The target was a NUDIX domain-containing protein from Flavobacteriales.

Target sequence: MKQMRFCPQCGNKSLRWDGEKKWDCPDCDFVLFHNCAAAVAVVVKCGEEILLTRRNQEPCKGKLDLAGGFSDPGESAEETCARELREELKLEAAPGDFKILCTMHNVYHYKGIDYNTLDIFFELNLAEKPDFTLAEEEIGEVLWLKKSEIKPEEIAFESQKKFFREYLAQ

Starting minibinder sequence: QKLYTEEEFFDRVQELMGGKLSERRYNQMVELFEVFKKQFGIDVNKLTEDDAELFRNFIYAKEGRSFGLHR

Computed backbone of the complex, before any changes:
Amino acid sequence: MKQMRFCPQCGNKSLRWDGEKKWDCPDCDFVLFHNCAAAVAVVVKCGEEILLTRRNQEPCKGKLDLAGGFSDPGESAEETCARELREELKLEAAPGDFKILCTMHNVYHYKGIDYNTLDIFFELNLAEKPDFTLAEEEIGEVLWLKKSEIKPEEIAFESQKKFFREYLAQ
Amino acid sequence: QKLYTEEEFFDRVQELMGGKLSERRYNQMVELFEVFKKQFGIDVNKLTEDDAELFRNFIYAKEGRSFGLHR
Repeated sequence: MKQMRFCPQCGNKSLRWDGEKKWDCPDCDFVLFHNCAAAVAVVVKCGEEILLTRRNQEPCKGKLDLAGGFSDPGESAEETCARELREELKLEAAPGDFKILCTMHNVYHYKGIDYNTLDIFFELNLAEKPDFTLAEEEIGEVLWLKKSEIKPEEIAFESQKKFFREYLAQ
Repeated sequence: QKLYTEEEFFDRVQELMGGKLSERRYNQMVELFEVFKKQFGIDVNKLTEDDAELFRNFIYAKEGRSFGLHR
């Protein structure tokens, strides 16, 4: 059962889950669909090396991560890529610089609830390695790794582990 | 019935959303709180657990999704 009970439009404690796809309010016209969240993950490359970041916060502190995050309202996936790289790494790139690689379904289980996400993987090729300014509370370090150096078990999130297993087999 | 300070209230809303928000999302939450207070006539001296649940749902509705995951 979903844990949303208060209608965010009228405030009544009457919000109903239909058992499958949406909440609605019997007291007003509010409806909220339980949609897959769109997320991006960016394979930043320089030559044969791939950029990974080491997480400095939970969940998965100390595990490796691709730059990325969830899309905001009003963004294309490429715009999300550009915004996330700016926020996490202070790396400037235009939305047009990102090449889509694939998509993957992911189920993220958190506190008894399964969350469905659509993870969109992109590639960004750089001519040279930039100097990064890190959000040190969130990112402990950056690593440039060749395919042979990447161990899927060291990756923080399941969708990215699945991605790398397929990517590394190529 | 517990009344929250504003700081405790935002902490509780983050708990309901699944954990600490990024700086960007935290700032968005603070901005949305001004809209929320106006829409529901919230008295900041009387913030309750029900208000926190309602505000979480308000944030989700504005984002068009039903969860507060972090990556």

All structures and binding outcomes described here were computed, and none was measured.

The first trial made the substitution Lys20Pro in a binder loop, and the variant was predicted to bind about as well as the starting design. Neither lysine nor proline made a steady contact with the target. A backbone hydrogen bond from nearby binder Gly18 to target Tyr110 was lost at no evident cost. The starting design remained the current lead.

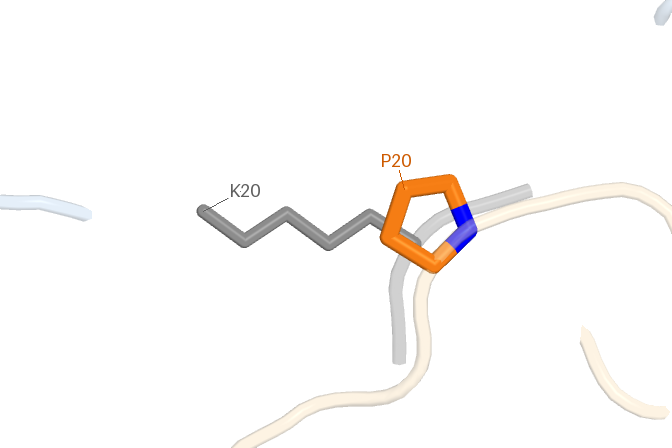
Lys20Pro is shown with the old side chain in gray and the new in orange; target residues, blue in other close-ups, were too distant to draw. The close-ups each come from a single predicted structure, whose polar contacts are dashed; the discussion ignores those that don't recur across predictions.

With Asp51His, in helix 3, the binder was predicted to hold the target more tightly. Neither residue had a steady partner on the target, although binder Arg71 gained a salt bridge with target Asp65 elsewhere. The benefit may have been indirect, since contacts at position 51 did not explain it. This variant became the current lead.

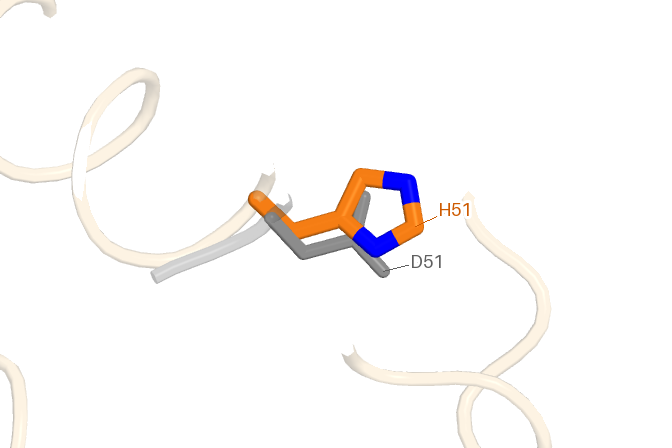
Asp51His is shown, with no target residue close enough to draw.

Predicted affinity after Leu54Tyr, also in helix 3, was greatly reduced. The leucine had rested against Phe6 and Gly11 in a loop near the target's N-terminus, whereas the tyrosine variant could not be placed on the target with confidence. A large ring bearing a hydroxyl may have fitted this site poorly, but there were no reliable new contacts to confirm it. Leu54 was retained.

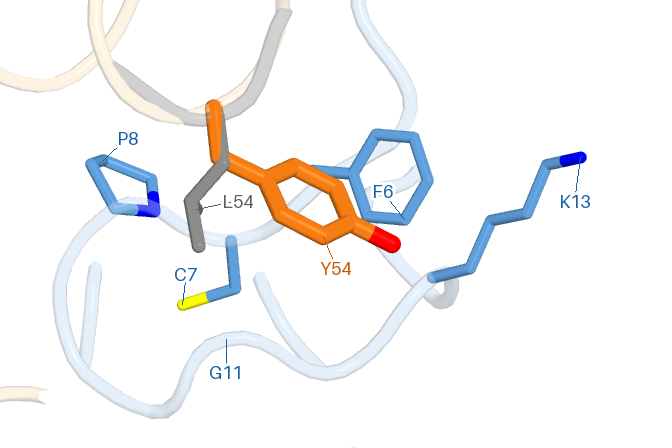
Leu54Tyr is laid onto the earlier design's pose, beside target Phe6, Pro8, Gly11 and Lys13.

Leu54Ser greatly weakened modelled binding. Serine still touched target Phe6 but no longer reached Gly11. A short polar side chain buries much less nonpolar surface than leucine, which suggested that the site needed to be filled closely as well as kept free of excess bulk. The substitution was discarded.

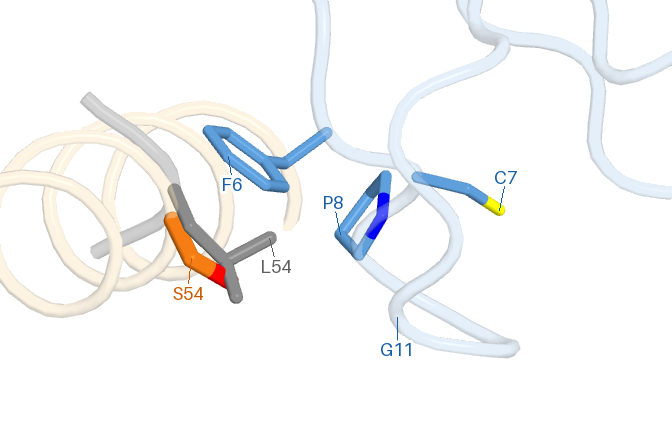
Leu54Ser is shown with target Phe6, Cys7, Pro8 and Gly11.

Adding Phe40Thr to helix 2 was expected to make binding far weaker. The phenylalanine had lain across target Gln9, Cys10 and Gly11, and no dependable pose emerged for the variant. Threonine, being small and branched, probably could not replace the broad face that the ring presented to this loop. The current lead kept Phe40.

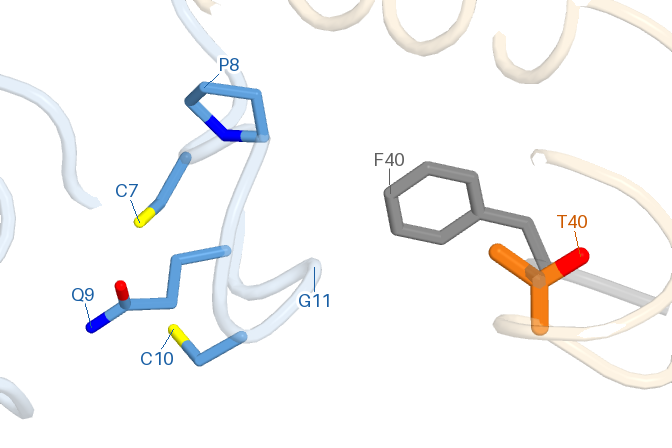
Phe40Thr is shown with the target segment from Cys7 to Gly11.

Applied to the current lead, Leu54Val was predicted to be highly detrimental to binding. Like serine, valine kept the contact with target Phe6 and lost that with Gly11. Binder Gly18 also lost its hydrogen bond to target Tyr110, and binder Glu63 its packing against target Pro73. Hydrophobicity alone thus seemed insufficient without the length and shape of leucine, which was again retained.

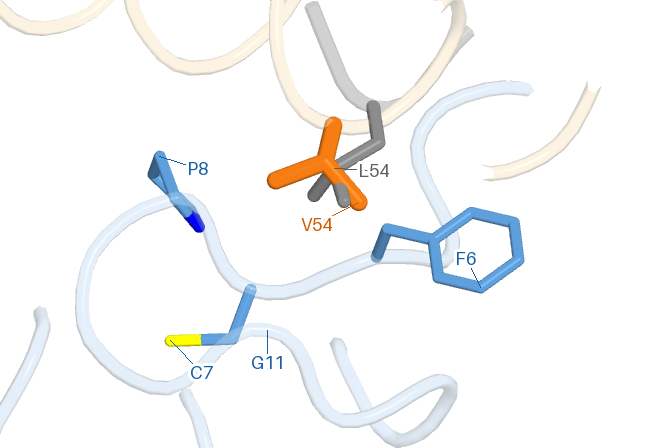
Leu54Val is shown with target Phe6, Cys7, Pro8 and Gly11.

The Arg24Lys variant, altered in helix 2, and the current lead were predicted to bind about equally. Lysine preserved the salt bridges with target Asp72 and Glu87, and it remained near the like charge of target Arg83, though no longer packed against it. The contact between binder Glu63 and target Pro73 also lapsed. Either positive side chain appeared able to serve the acidic pair, and Arg24 stayed.

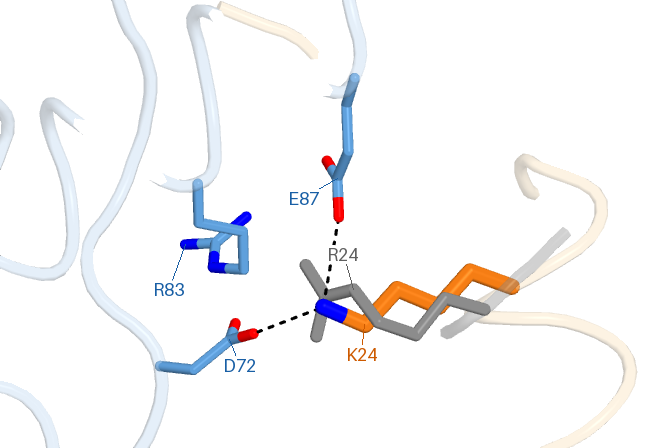
Arg24Lys is shown with target Asp72, Arg83 and Glu87.

Once Asp50Asn was introduced into helix 3, the binder was computed to bind far more loosely. Asparagine packed against target Phe6 just as aspartate had, so the contacts did not account for the loss. Because the two residues are nearly the same size, the negative charge may have mattered, although no salt bridge was seen at this position. The substitution was not kept.

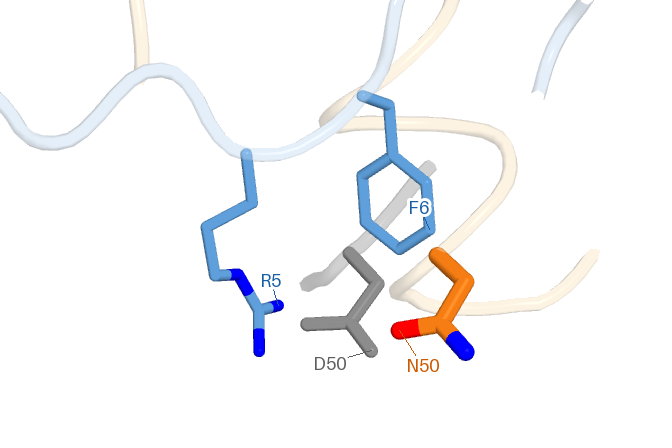
Asp50Asn is shown with target Arg5 and Phe6.

Computed affinity after Asp50His fell sharply. Whereas aspartate had sat against target Phe6, the histidine variant yielded no trustworthy arrangement of the complex. Both replacements removed a carboxylate, which was consistent with a role for charge, and the larger ring may have added a steric penalty. Asp50 remained in place.

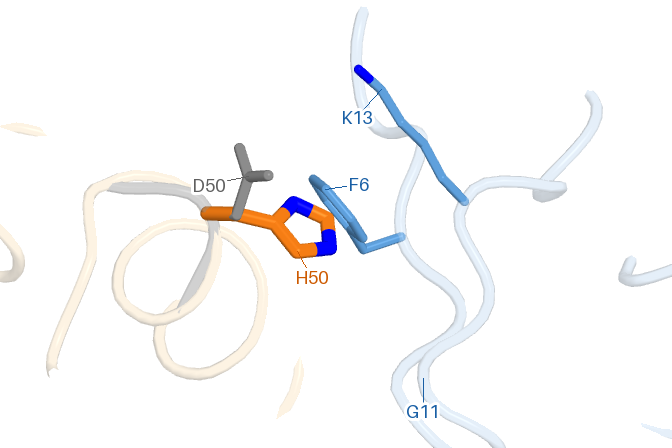
Asp50His is laid onto the earlier design's pose, beside target Phe6, Gly11 and Lys13.

Asn57Phe, further along helix 3, weakened predicted binding. Asparagine had touched target Met4 and formed a hydrogen bond to the backbone of target Phe6. Phenylalanine packed against both residues but could not supply that bond, and binder Ala61 lost contact with target Phe30. New backbone hydrogen bonds from binder His70 and Arg71 to target Arg55 apparently did not compensate, and the variant was set aside.

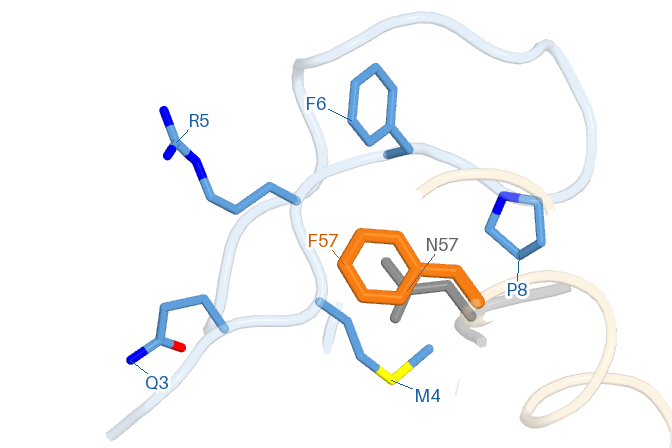
Asn57Phe is shown with target Gln3, Met4, Arg5, Phe6 and Pro8.

Adding Leu16Glu to helix 1 was expected to make little difference to binding. Neither side chain engaged the target steadily, which may explain why so large a chemical change was tolerated. Binder Glu53 gained a hydrogen bond to the backbone of target Arg5 without a discernible benefit, and the current lead was unchanged.

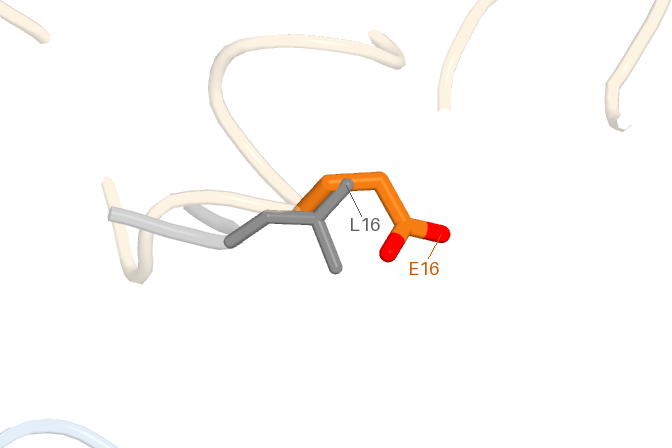
Leu16Glu is shown, with no target residue near enough to include.

At the binder's C-terminus, Arg71Asn was predicted to be detrimental to binding. Despite lying near the like charge of target Arg55, the arginine had formed a salt bridge with target Asp65 and packed against Gly68, Gly69 and Phe157. Asparagine held no lasting contact, and the pose shifted. Binder Arg56 and Ser66 gained hydrogen bonds to the target backbone at Gln3 and Asn35, respectively, while binder Leu69 exchanged target Tyr108 for Trp23. The reach and charge of arginine probably helped to anchor the tail, and it was retained.

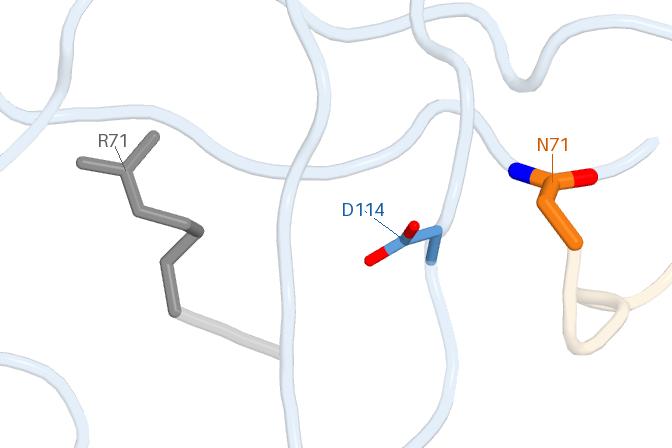
Arg71Asn is shown near target Asp114, with the old binder laid onto the new pose.

Compared with the current lead, the Asn57Trp variant was predicted to bind more weakly. Tryptophan maintained the contact with target Met4 but forfeited the hydrogen bond to the backbone of target Phe6. Both aromatic replacements had lost this bond, suggesting that a compact amide suited the target's backbone here better than a large ring. Asn57 was kept.

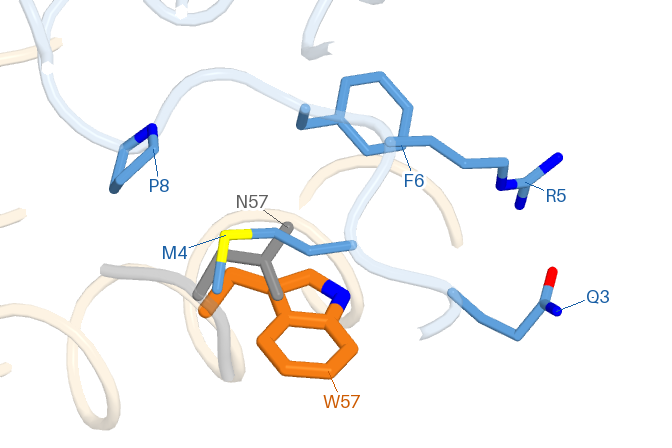
Asn57Trp is shown with target Gln3, Met4, Arg5, Phe6 and Pro8.

With His70Lys in its C-terminal loop, the binder was computed to bind more tightly. Histidine had only grazed target Glu138, whereas lysine packed against target Gln57 and made a backbone hydrogen bond to target Tyr108. The flexible side chain may have let the tail settle more favorably, outweighing the loss of packing between binder Glu63 and target Pro73. The substitution joined Asp51His in the current lead.

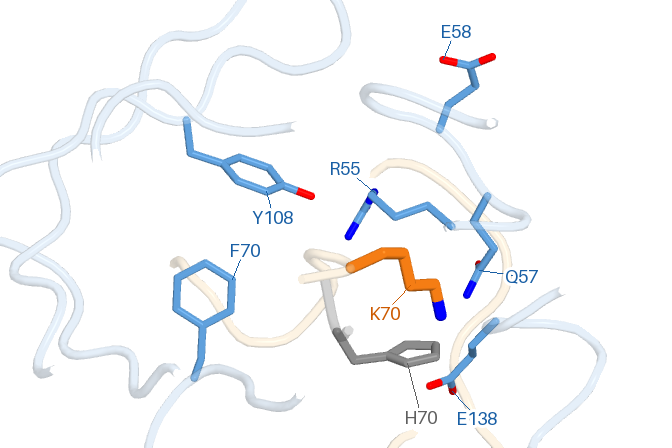
His70Lys is shown with target residues including Gln57, Tyr108 and Glu138.

Predicted affinity improved after Glu63Met, near the end of helix 3. Glutamate had made only marginal contact with target Pro73 in the current lead, and methionine packed against it. An uncharged, hydrophobic side chain was plausibly a better partner for the nonpolar proline ring than a carboxylate. This substitution was also carried forward.

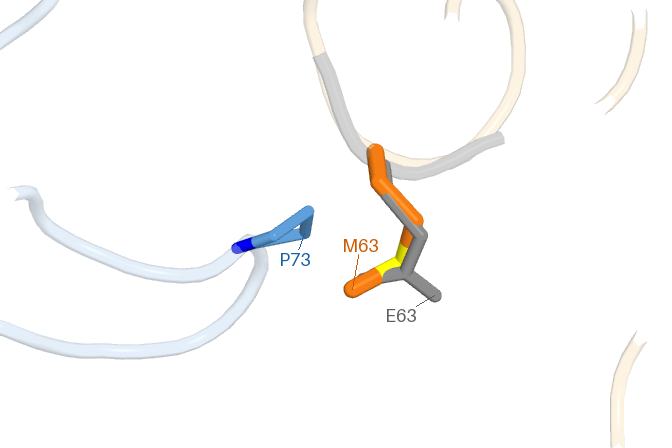
Glu63Met is shown with target Pro73.

Lys70Asn left modelled binding essentially unchanged. Asparagine gave up the packing against target Gln57, preserved the backbone hydrogen bond to target Tyr108 and added another to target Arg55. The bond to Tyr108, shared by lysine and asparagine but absent with histidine, may have mattered more than a positive charge. The current lead kept Lys70.

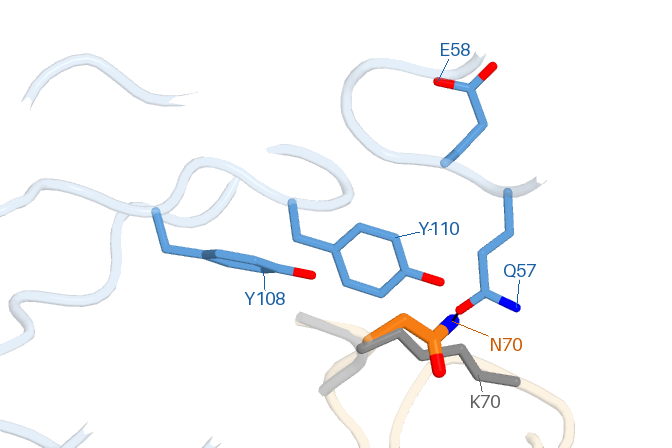
Lys70Asn is shown with target Gln57, Glu58, Tyr108 and Tyr110.

Introducing Met63Ile was expected to make binding no different overall. Isoleucine lay against target Pro73 as methionine had. Their similar performance suggested that this site favored a nonpolar residue while being less particular about shape than the site around binder Leu54. Met63 was retained.

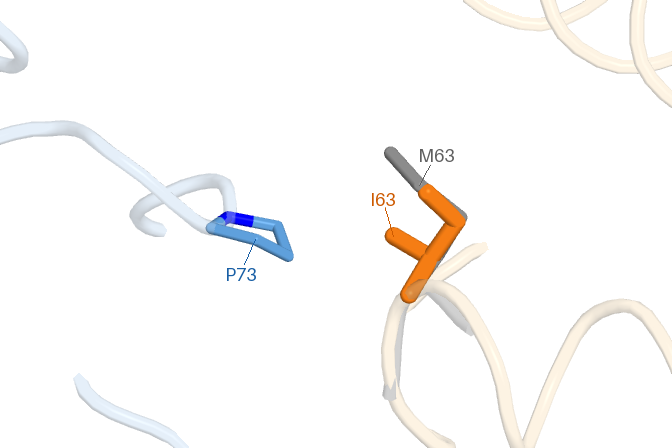
Met63Ile is shown with target Pro73.

Applied to the loop after helix 3, Arg65Pro was predicted to be roughly neutral for binding. Arginine had packed against target Met1 and Trp23 and hydrogen-bonded to His34, whereas proline merely brushed target Met1, Asn35 and Tyr115. Gains elsewhere may have offset these losses: binder Tyr60 met target Trp23 and Leu32, and binder Gln39 formed a hydrogen bond to the backbone of target Pro8. The substitution was not adopted.

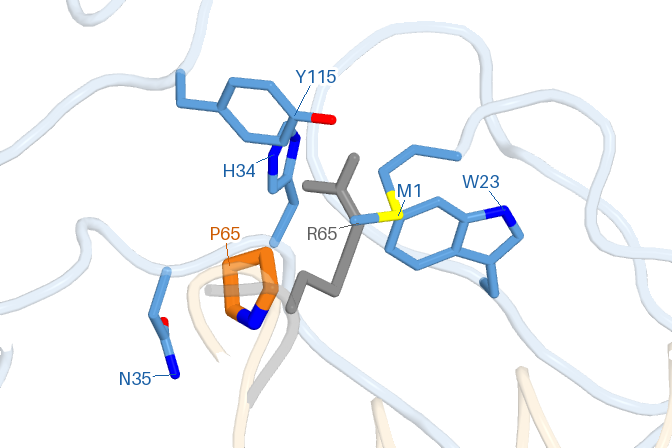
Arg65Pro is shown with target Met1, Trp23, His34, Asn35 and Tyr115.

The best design overall combined Asp51His, Glu63Met and His70Lys. It was predicted to bind far better than the starting design, and its interface was modelled with confidence.

Final sequence: QKLYTEEEFFDRVQELMGGKLSERRYNQMVELFEVFKKQFGIDVNKLTEDHAELFRNFIYAKMGRSFGLKR

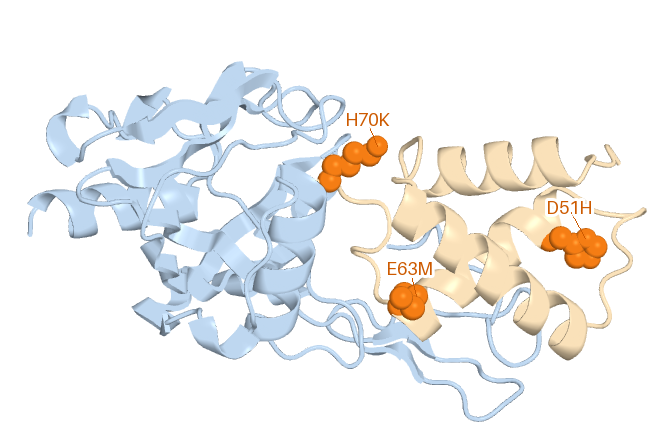
The whole final complex is shown with the target in pale blue, the binder in pale orange and the side chains that differ from the start as orange spheres.

Taken together, the predictions favored a binder that closely matched the target's N-terminal loop from Met4 to Gly11. This meant a broad aromatic side chain at binder position 40, leucine at 54, aspartate at 50, and an asparagine at 57 able to hydrogen-bond to the target backbone. The changes to avoid were threonine at 40, smaller or bulkier residues at 54, loss of the carboxylate at 50 and, less severely, aromatic rings at 57.

Elsewhere on the binder, the predictions favored a nonpolar residue at 63 against target Pro73, lysine or asparagine at 70 with a backbone hydrogen bond to target Tyr108, and histidine over aspartate at 51, for reasons the contacts left unclear. Arginine and lysine served equally at 24, opposite target Asp72 and Glu87. In the final tail, binder Leu69, which was never varied, lay among target Phe70, Tyr108, Tyr110 and Tyr115, while binder Arg71 packed against target Gly69, Phe70, Tyr108 and Phe157 and now paired with Asp119. At this terminal position, the predictions favored keeping the long, positively charged side chain and avoiding a short neutral amide.